# A nanobody against a Mesoplasma florum TIR domain

The nanobody covers a surface of the Mesoplasma florum TIR domain-containing protein where a short strand offers backbone hydrogen bonds. Nearby helices and loops add hydrophobic side chains and scattered acidic groups.

Target sequence: MAKNIFISYVHKMNEIDKNKLSNILKLLEYNDCSVKKGEIKEKINDKKIFKEIKINYLSKADITIVLLDQHTMHRKHVDWEIKHSLKLLKKEKLEKIIFLFLKDYSNNNLFSEENCGKRISRIFNNNLASFDYFDNVIKDNKLIDILIKYSFNQNSKNFKGVMYKKLKQNLDCKICEKIN

Starting nanobody: QVQLVESGGGSVQAGGSLRLSCAASGRTVSDFAMAWFRQAPGKERENVAVILRIGNQTYYAESVKGRFTISRDNAKNTVYLQMNSLKPEDTAVYYCAAAEKDSGASFYPRQYDYWGQGTQVTVSS

Computed backbone of the complex, before any changes:
């Protein structure tokens, strides 16, 4: 059976990147179980949307892939999907979480709160996820297959400090404000 | 663009220690994720230890955890593998490798851009 992959991303910013990854996953015979355009009615409230995402999308995922840039940590719906994926990981209902960095950061502290936000930084510090760069996956499609199939997970699952309350609203950011 | 030369291999009795060195030239070891791999006769090359470029975070194969330590000395442009409590199962050719970027797949050989030629470690019972 093909593995189900849920892609978490900032919809208004990273749709093109998500579509590139989805096409690669399909060529590798993985099932993209992410929300497709138009599948959830616009203008219903955020909590009802997320409940539908949890029940009908995240619950089916074997793997969560997060497309990560400096704005990802500002977006409540991405934070909610990550936190729920951690819950599923803790319950052993999700195999792994993979972060793909969308930008090539020059700073030496890639996993810092400044680069990834508090929850994601702690996920990396606790060895709860794997990572690579999006551009590497685009250049060599077999890389994502390796990341999915072969666990770096050392069977040491430390969830200390990662399960704190989810964002109630988007964080302030000049660039995020402009993509409304 | 970087050349890697391993040294420090040899024969040792079980329970002994060896320290492998991987001297780099052309570029500095701090620019790379660095790793040690090993290959026993008739087996595939397997990761032993990794030290990431970012944060100097280290990872070890389960079979060597607690016995081996990877480290980096930027002043000598050298990466080390300290091997303690050696077992006959540790007998292999040990390779140093360097990768341009950190990767979640750093335990796979294909992620590495540059390789040394290897040094033999033999552990007798």
């Amino acid at each position: 059976m093909a593995k189900n992959i849920f892609i978490s991303y900032v919809h208004k910013m990273n749709e093109i990147d998500k579509n590139k990854l989805s096409n690669i996953l399909k060529l590798l015979e993985y099932n993209d179980c992410s929300v497709k355009k138009g599948e959830i009615k616009e203008k219903i409230n955020d909590k009802k949307i997320f409940k539908e995402i949890k029940i009908n999308y995240l619950s089916k995922a074997d793997i969560t892939i997060v497309l990560l840039d400096q704005h990802t940590m500002h977006r409540k719906h991405v934070d909610w999907e990550i936190k729920h994926s951690l819950k599923l990981l803790k319950k052993e209902k999700l195999e792994k979480i993979i972060f793909l960095f969308l930008k090539d950061y020059s700073n030496n502290n890639l996993f810092s709160e400044e680069n990834c936000g508090k929850r994601i930084s702690r996920i990396f510090n606790n060895n709860l996820a794997s990572f690579d760069y999006f551009d590497n996956v685009i250049k060599d499609n077999k890389l994502i297959d390796i990341l999915i199939k072969y666990s770096f997970n050392q069977n040491s699952k430390n969830f200390k400090g990662v399960m704190y309350k989810k964002l109630k609203q988007n964080l302030d950011c000049k660039i995020c404000e402009k993509i409304n | 663009q970087v050349q890697l030369v391993e040294s420090g291999g040899g024969s040792v009795q079980a329970g002994g220690s060896l320290r492998l060195s991987c001297a780099a030239s052309g570029r500095t070891v701090s620019d790379f994720a660095m790793a040690w791999f090993r290959q026993a006769p008739g087996k595939e090359r397997e990761n032993v230890a990794v030290i990431l470029r970012i944060g100097n975070q280290t990872y070890y194969a389960e079979s060597v955890k607690g016995r081996f330590t990877i480290s980096r000395d930027n002043a000598k442009n050298t990466v080390y593998l300290q091997m303690n409590s050696l077992k006959p199962e540790d007998t292999a050719v040990y390779y140093c490798a360097a990768a341009e970027k950190d990767s979640g797949a750093s335990f796979y050989p294909r992620q590495y851009d540059y390789w040394g030629q290897g040094t033999q470690v033999t552990v007798s019972s």

At the start, the binder's CDR3 lies against target strand residues F131 to Y133, forms salt bridges with target D104 and D140, and covers target I146, Y150 and F152. CDR2 touches target L110 and F152.

Every structure and outcome here comes from computation, with nothing measured at the bench. Each round makes mutations in the incumbent, the best binder so far.

## The strand and its neighbours

Round 1 changes Y to L at position 59 and D to L at position 102, which rest against target F152 and F131 respectively. The variant is expected to be a weaker binder. It has no reliable pose, so contacts cannot explain the result.

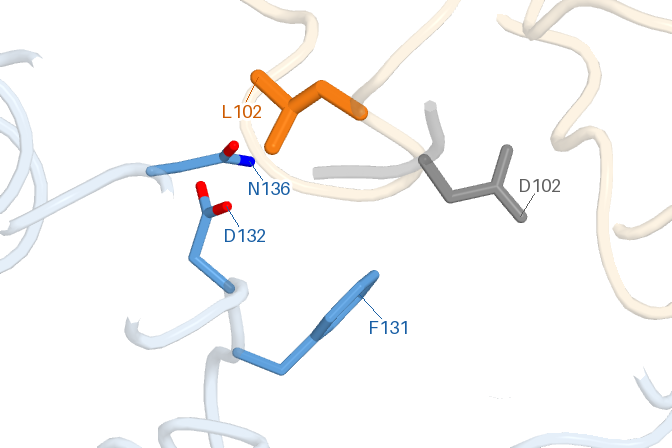
D to L at position 102, overlaid on the incumbent's pose near target F131, D132 and N136, with the old side chain gray, the new one orange and target residues blue. Here and below, any dashes link polar atoms that lie close in one sampled model; only those that persist from model to model count as bonds in the text.

Round 2 combines G to D at position 55, which has no steady contact, with G to P at position 104, whose backbone hydrogen-bonds to that of target F131. The modelled interface deteriorates, and the pose is uncertain. Proline lacks an amide hydrogen and restricts the backbone, so it may disrupt pairing with the strand.

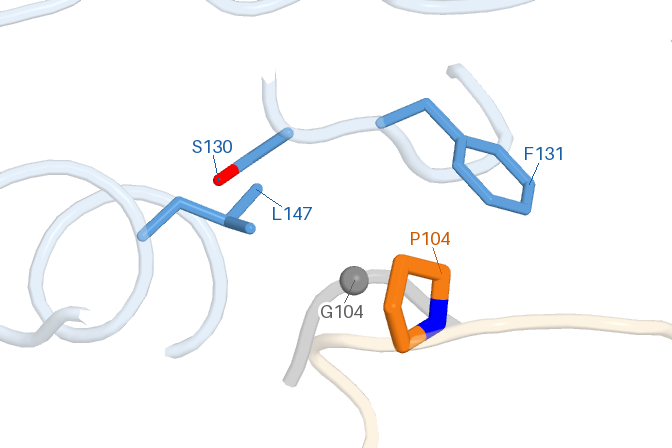
G to P at position 104, beside target S130, F131 and L147.

Round 3 makes D to L at position 102 and S to M at position 103. The aspartate touches target F131, and the serine hydrogen-bonds to target D132. Weaker binding is expected, and no dependable pose emerges. Methionine probably cannot replace the hydroxyl's bond.

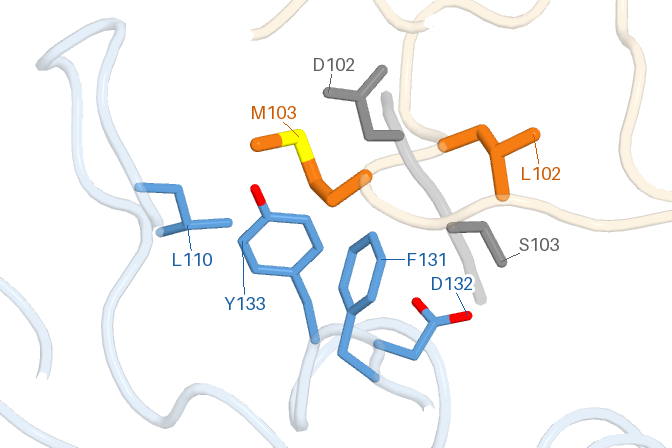
D to L at position 102 and S to M at position 103, overlaid on the incumbent's pose near target F131 to Y133.

Round 4 alters the same contacts with D to Y at position 102 and S to F at position 103. Again the modelled interface deteriorates, leaving placement unresolved. This stretch of CDR3 seems to prefer small polar residues, though neither position is tested alone.

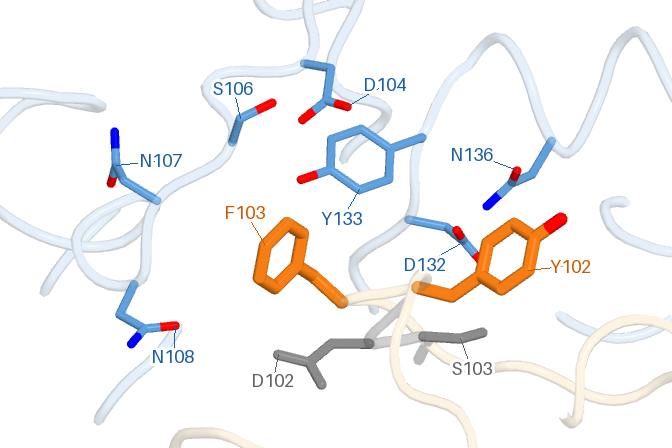
D to Y at position 102 and S to F at position 103, near target N107, D132 and Y133.

## The hydrophobic patches and acidic rim

Round 5 changes I to Y at position 54, against target L110, and G to M at position 104, the backbone partner of target F131. The modelled interface holds about level. In a shifted pose, binder Y54 meets target F111, while binder M104 makes a backbone hydrogen bond to target D132 and reaches target L143, L147 and F152. New packing may offset the loss of the original strand pairing.

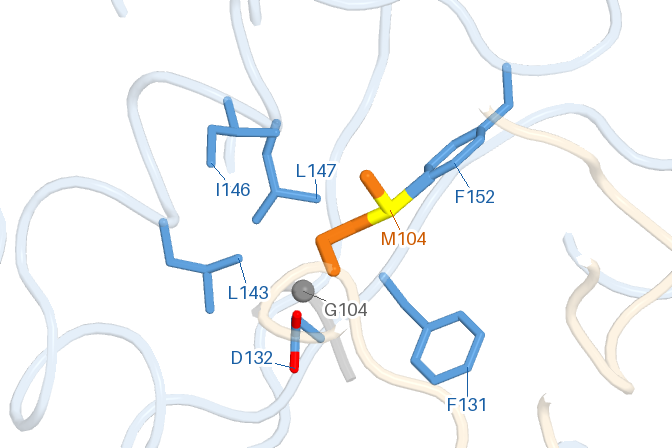
G to M at position 104, with the old binder laid onto the new pose, near target D132, L143, L147 and F152.

In round 6, the mutations are K to D at position 101 and F to Y at position 107. The lysine forms a salt bridge with target D104 and leans on target Y133; the phenylalanine covers target Y150 and F152. This is expected to be a weaker binder. Without a trustworthy pose, repulsion from target D104 is only a plausible cause.

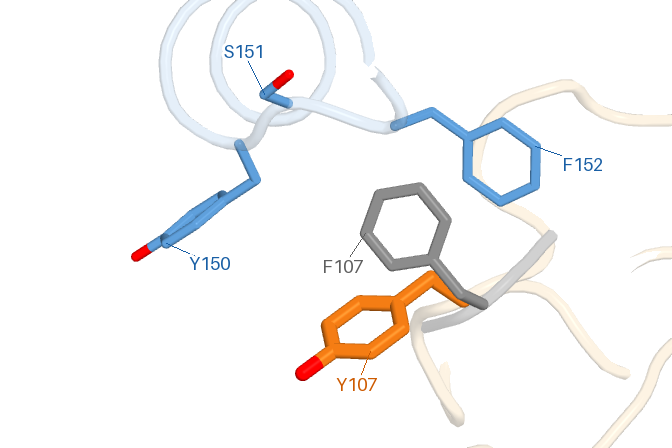
F to Y at position 107, overlaid on the incumbent's pose beside target Y150 to F152.

Round 7 pairs F to M at position 107, on target Y150 and F152, with R to W at position 110, the salt-bridge partner of target D140. Predicted binding is about unchanged. The methionine only grazes target I146 and F152, and the tryptophan target L143 and I146. These sparser contacts do not explain the tolerance.

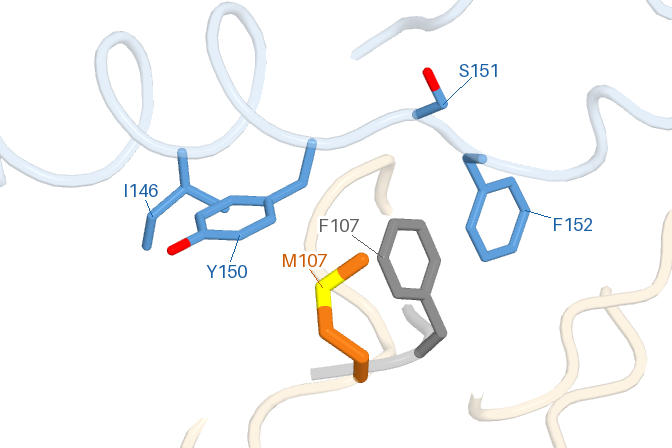
F to M at position 107, near target I146, Y150 and F152.

Round 8 makes Q to Y at position 57, which brushes target F111, F124 and N127, and F to T at position 107, over target Y150 and F152. The modelled interface is much the same. Binder Y57 hydrogen-bonds to target N127 and the target F124 backbone and touches target F152, while the threonine just reaches target I146. Binder L52, R53 and A105 also gain packing, so gains may balance the lost aromatic contact.

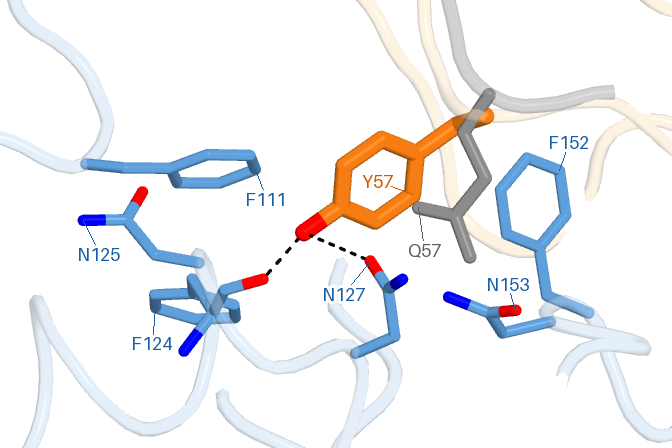
Q to Y at position 57, with the old binder laid onto the new pose, near target F124, N127 and F152.

Round 9 brings Y to W at position 59, against target F152, and K to T at position 101, which engages target D104 and Y133. The modelled interface deteriorates, with no settled pose. Both replacements of binder K101 remove its positive charge, a possible shared cause.

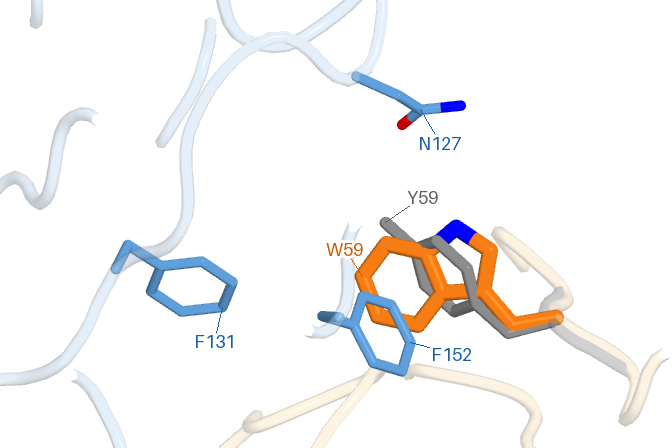
Y to W at position 59, overlaid on the incumbent's pose near target N127, F131 and F152.

Round 10 changes A to E at position 105, lightly touching target L143, I146 and L147, and Y to N at position 108, on target I146. A weaker binder is expected, so the starting design remains the incumbent. The pose is uncertain, but these polar side chains may suit the hydrophobic helix face poorly.

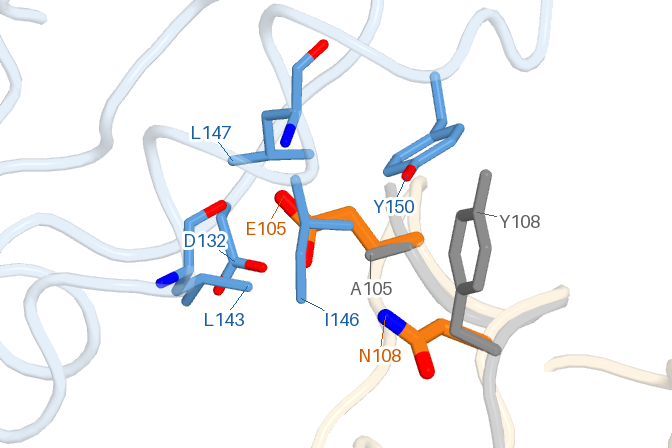
A to E at position 105 and Y to N at position 108, overlaid on the incumbent's pose near target L143, I146 and L147.

## The CDR2 edge and the CDR3 tip

Round 11 combines Q to R at position 57, in loose contact with target F111, F124 and N127, and S to L at position 106, which has no stable partner. The modelled interface improves greatly, and the variant becomes the incumbent. Binder R57 lies against target F111 and F124 and hydrogen-bonds to target N125 and the F124 backbone. Arginine's long chain and polar tip probably suit this mixed surface. Binder L106 makes no steady contact, though an indirect contribution remains possible.

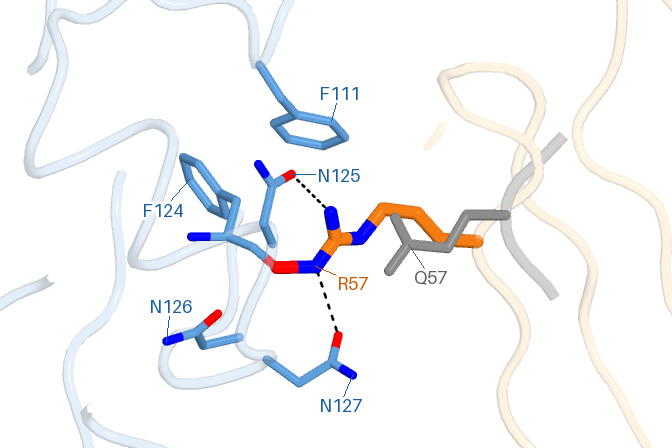
Q to R at position 57, near target F111, F124 and N125.

Round 12 makes G to S at position 104, paired with target F131, and A to S at position 105, which skims target D132, L143, I146 and L147. This is expected to be a stronger binder, and both mutations carry forward. Binder S104 keeps the pairing, adds a hydrogen bond to the target F131 backbone and nestles against target S130 and F131. Binder S105 bonds to target D132 and touches target L147. Small hydroxyl groups seem to add bonds without crowding the strand. Elsewhere, binder E100 and Y108 gain bonds to target N107 and D140 respectively, while binder R57 loses its packing against target F124 and its bond to target N125.

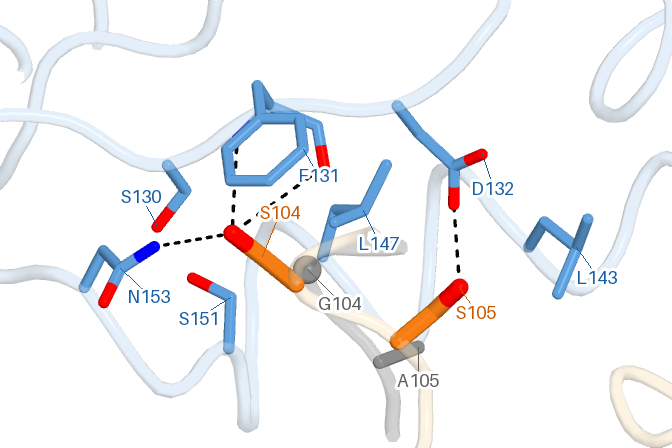
G to S at position 104 and A to S at position 105, beside target S130, F131, D132 and L147.

## The aspartates and flanking helices

Round 13 changes S to G at position 103, against target D132, and R to E at position 110, bridged to target D140. The modelled interface deteriorates sharply. The glycine scarcely reaches the strand, the glutamate has no steady partner, and binder R53 and E100 lose contacts with target N107. Charge repulsion and a looser loop could both contribute.

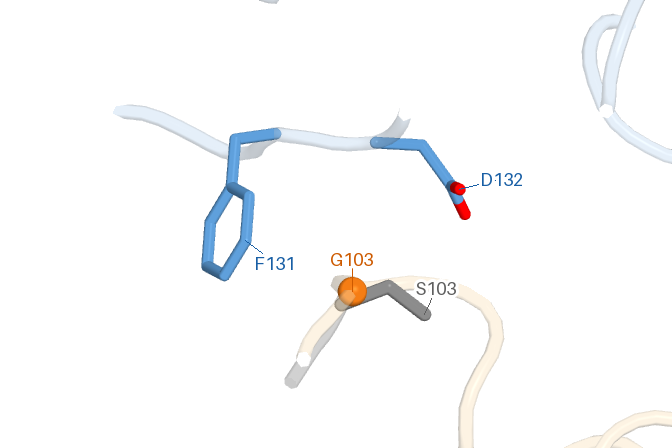
S to G at position 103, beside target F131 and D132.

Round 14 tries S to N at position 105, which contacts target D132 and L147, and R to K at position 110, the partner of target D140. The result is expected to be a weaker binder. The asparagine keeps both contacts and adds target L143, but the lysine forms no salt bridge, and other contacts with target N107 and D140 disappear. Positive charge alone seems insufficient for that bridge. Since round 7 tolerates its loss, the larger asparagine may share the blame.

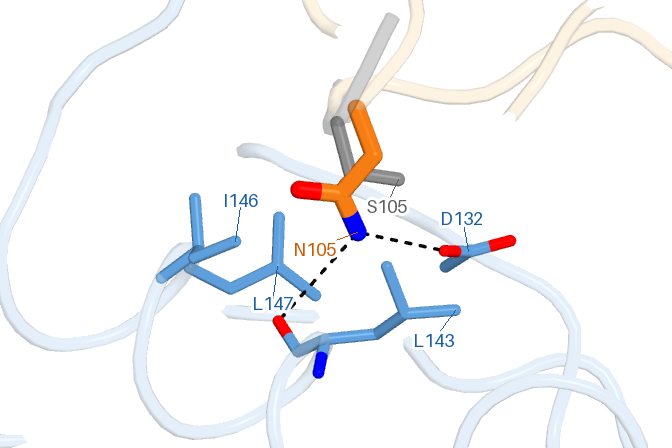
S to N at position 105, near target D132, L143 and L147.

Round 15 makes R to V at position 53, which touches target N107 and bonds to target N108, and Y to L at position 108, which bonds to target D140 and covers target L143 and I146. The variant is expected to be a far stronger binder and becomes the incumbent. Both hydrogen bonds go, but the valine still meets target N107 and the leucine target I146. Binder L52 gains packing with target F152, and binder I54 and R57 with target F124, while some packing against target F111, L147 and Y150 is lost. Smaller side chains may let CDR2 settle better, though neither mutation is isolated.

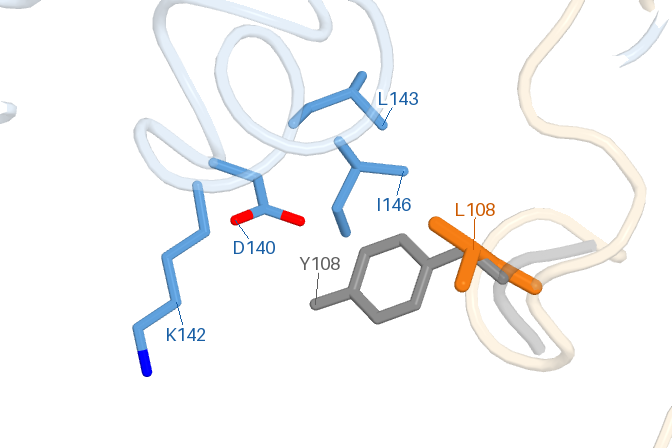
Y to L at position 108, near target D140, L143 and I146.

## The whole interface

The best design carries the mutations of rounds 11, 12 and 15 and is expected to be a far stronger binder than the start.

Final nanobody: QVQLVESGGGSVQAGGSLRLSCAASGRTVSDFAMAWFRQAPGKERENVAVILVIGNRTYYAESVKGRFTISRDNAKNTVYLQMNSLKPEDTAVYYCAAAEKDSSSLFLPRQYDYWGQGTQVTVSS

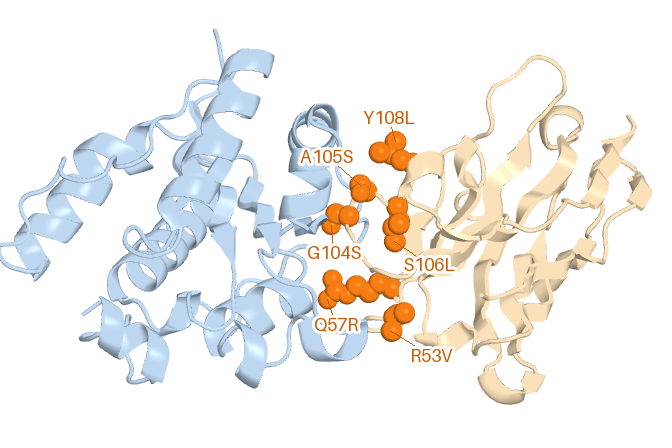
The final complex, with the target pale blue, the binder pale orange and side chains that differ from the start as orange spheres.

The predictions favor small polar residues at binder positions 102 to 105, following the strand at target F131 and D132 with the backbone pairing intact. On either side, they favor keeping binder K101 and R110 opposite target D104 and D140, although one variant without the latter bridge holds level.

Around the strand, they favor binder R57 and I54 against target F124, binder L52 and Y59 against target F152, and compact hydrophobic residues at binder positions 53 and 108. Binder position 107 appears more tolerant.

They disfavor bulky hydrophobic residues at binder positions 102 and 103, proline at 104, polar residues larger than serine at 105, and acidic residues at 101 or 110. All mutations come in pairs, so each single-position preference remains an inference.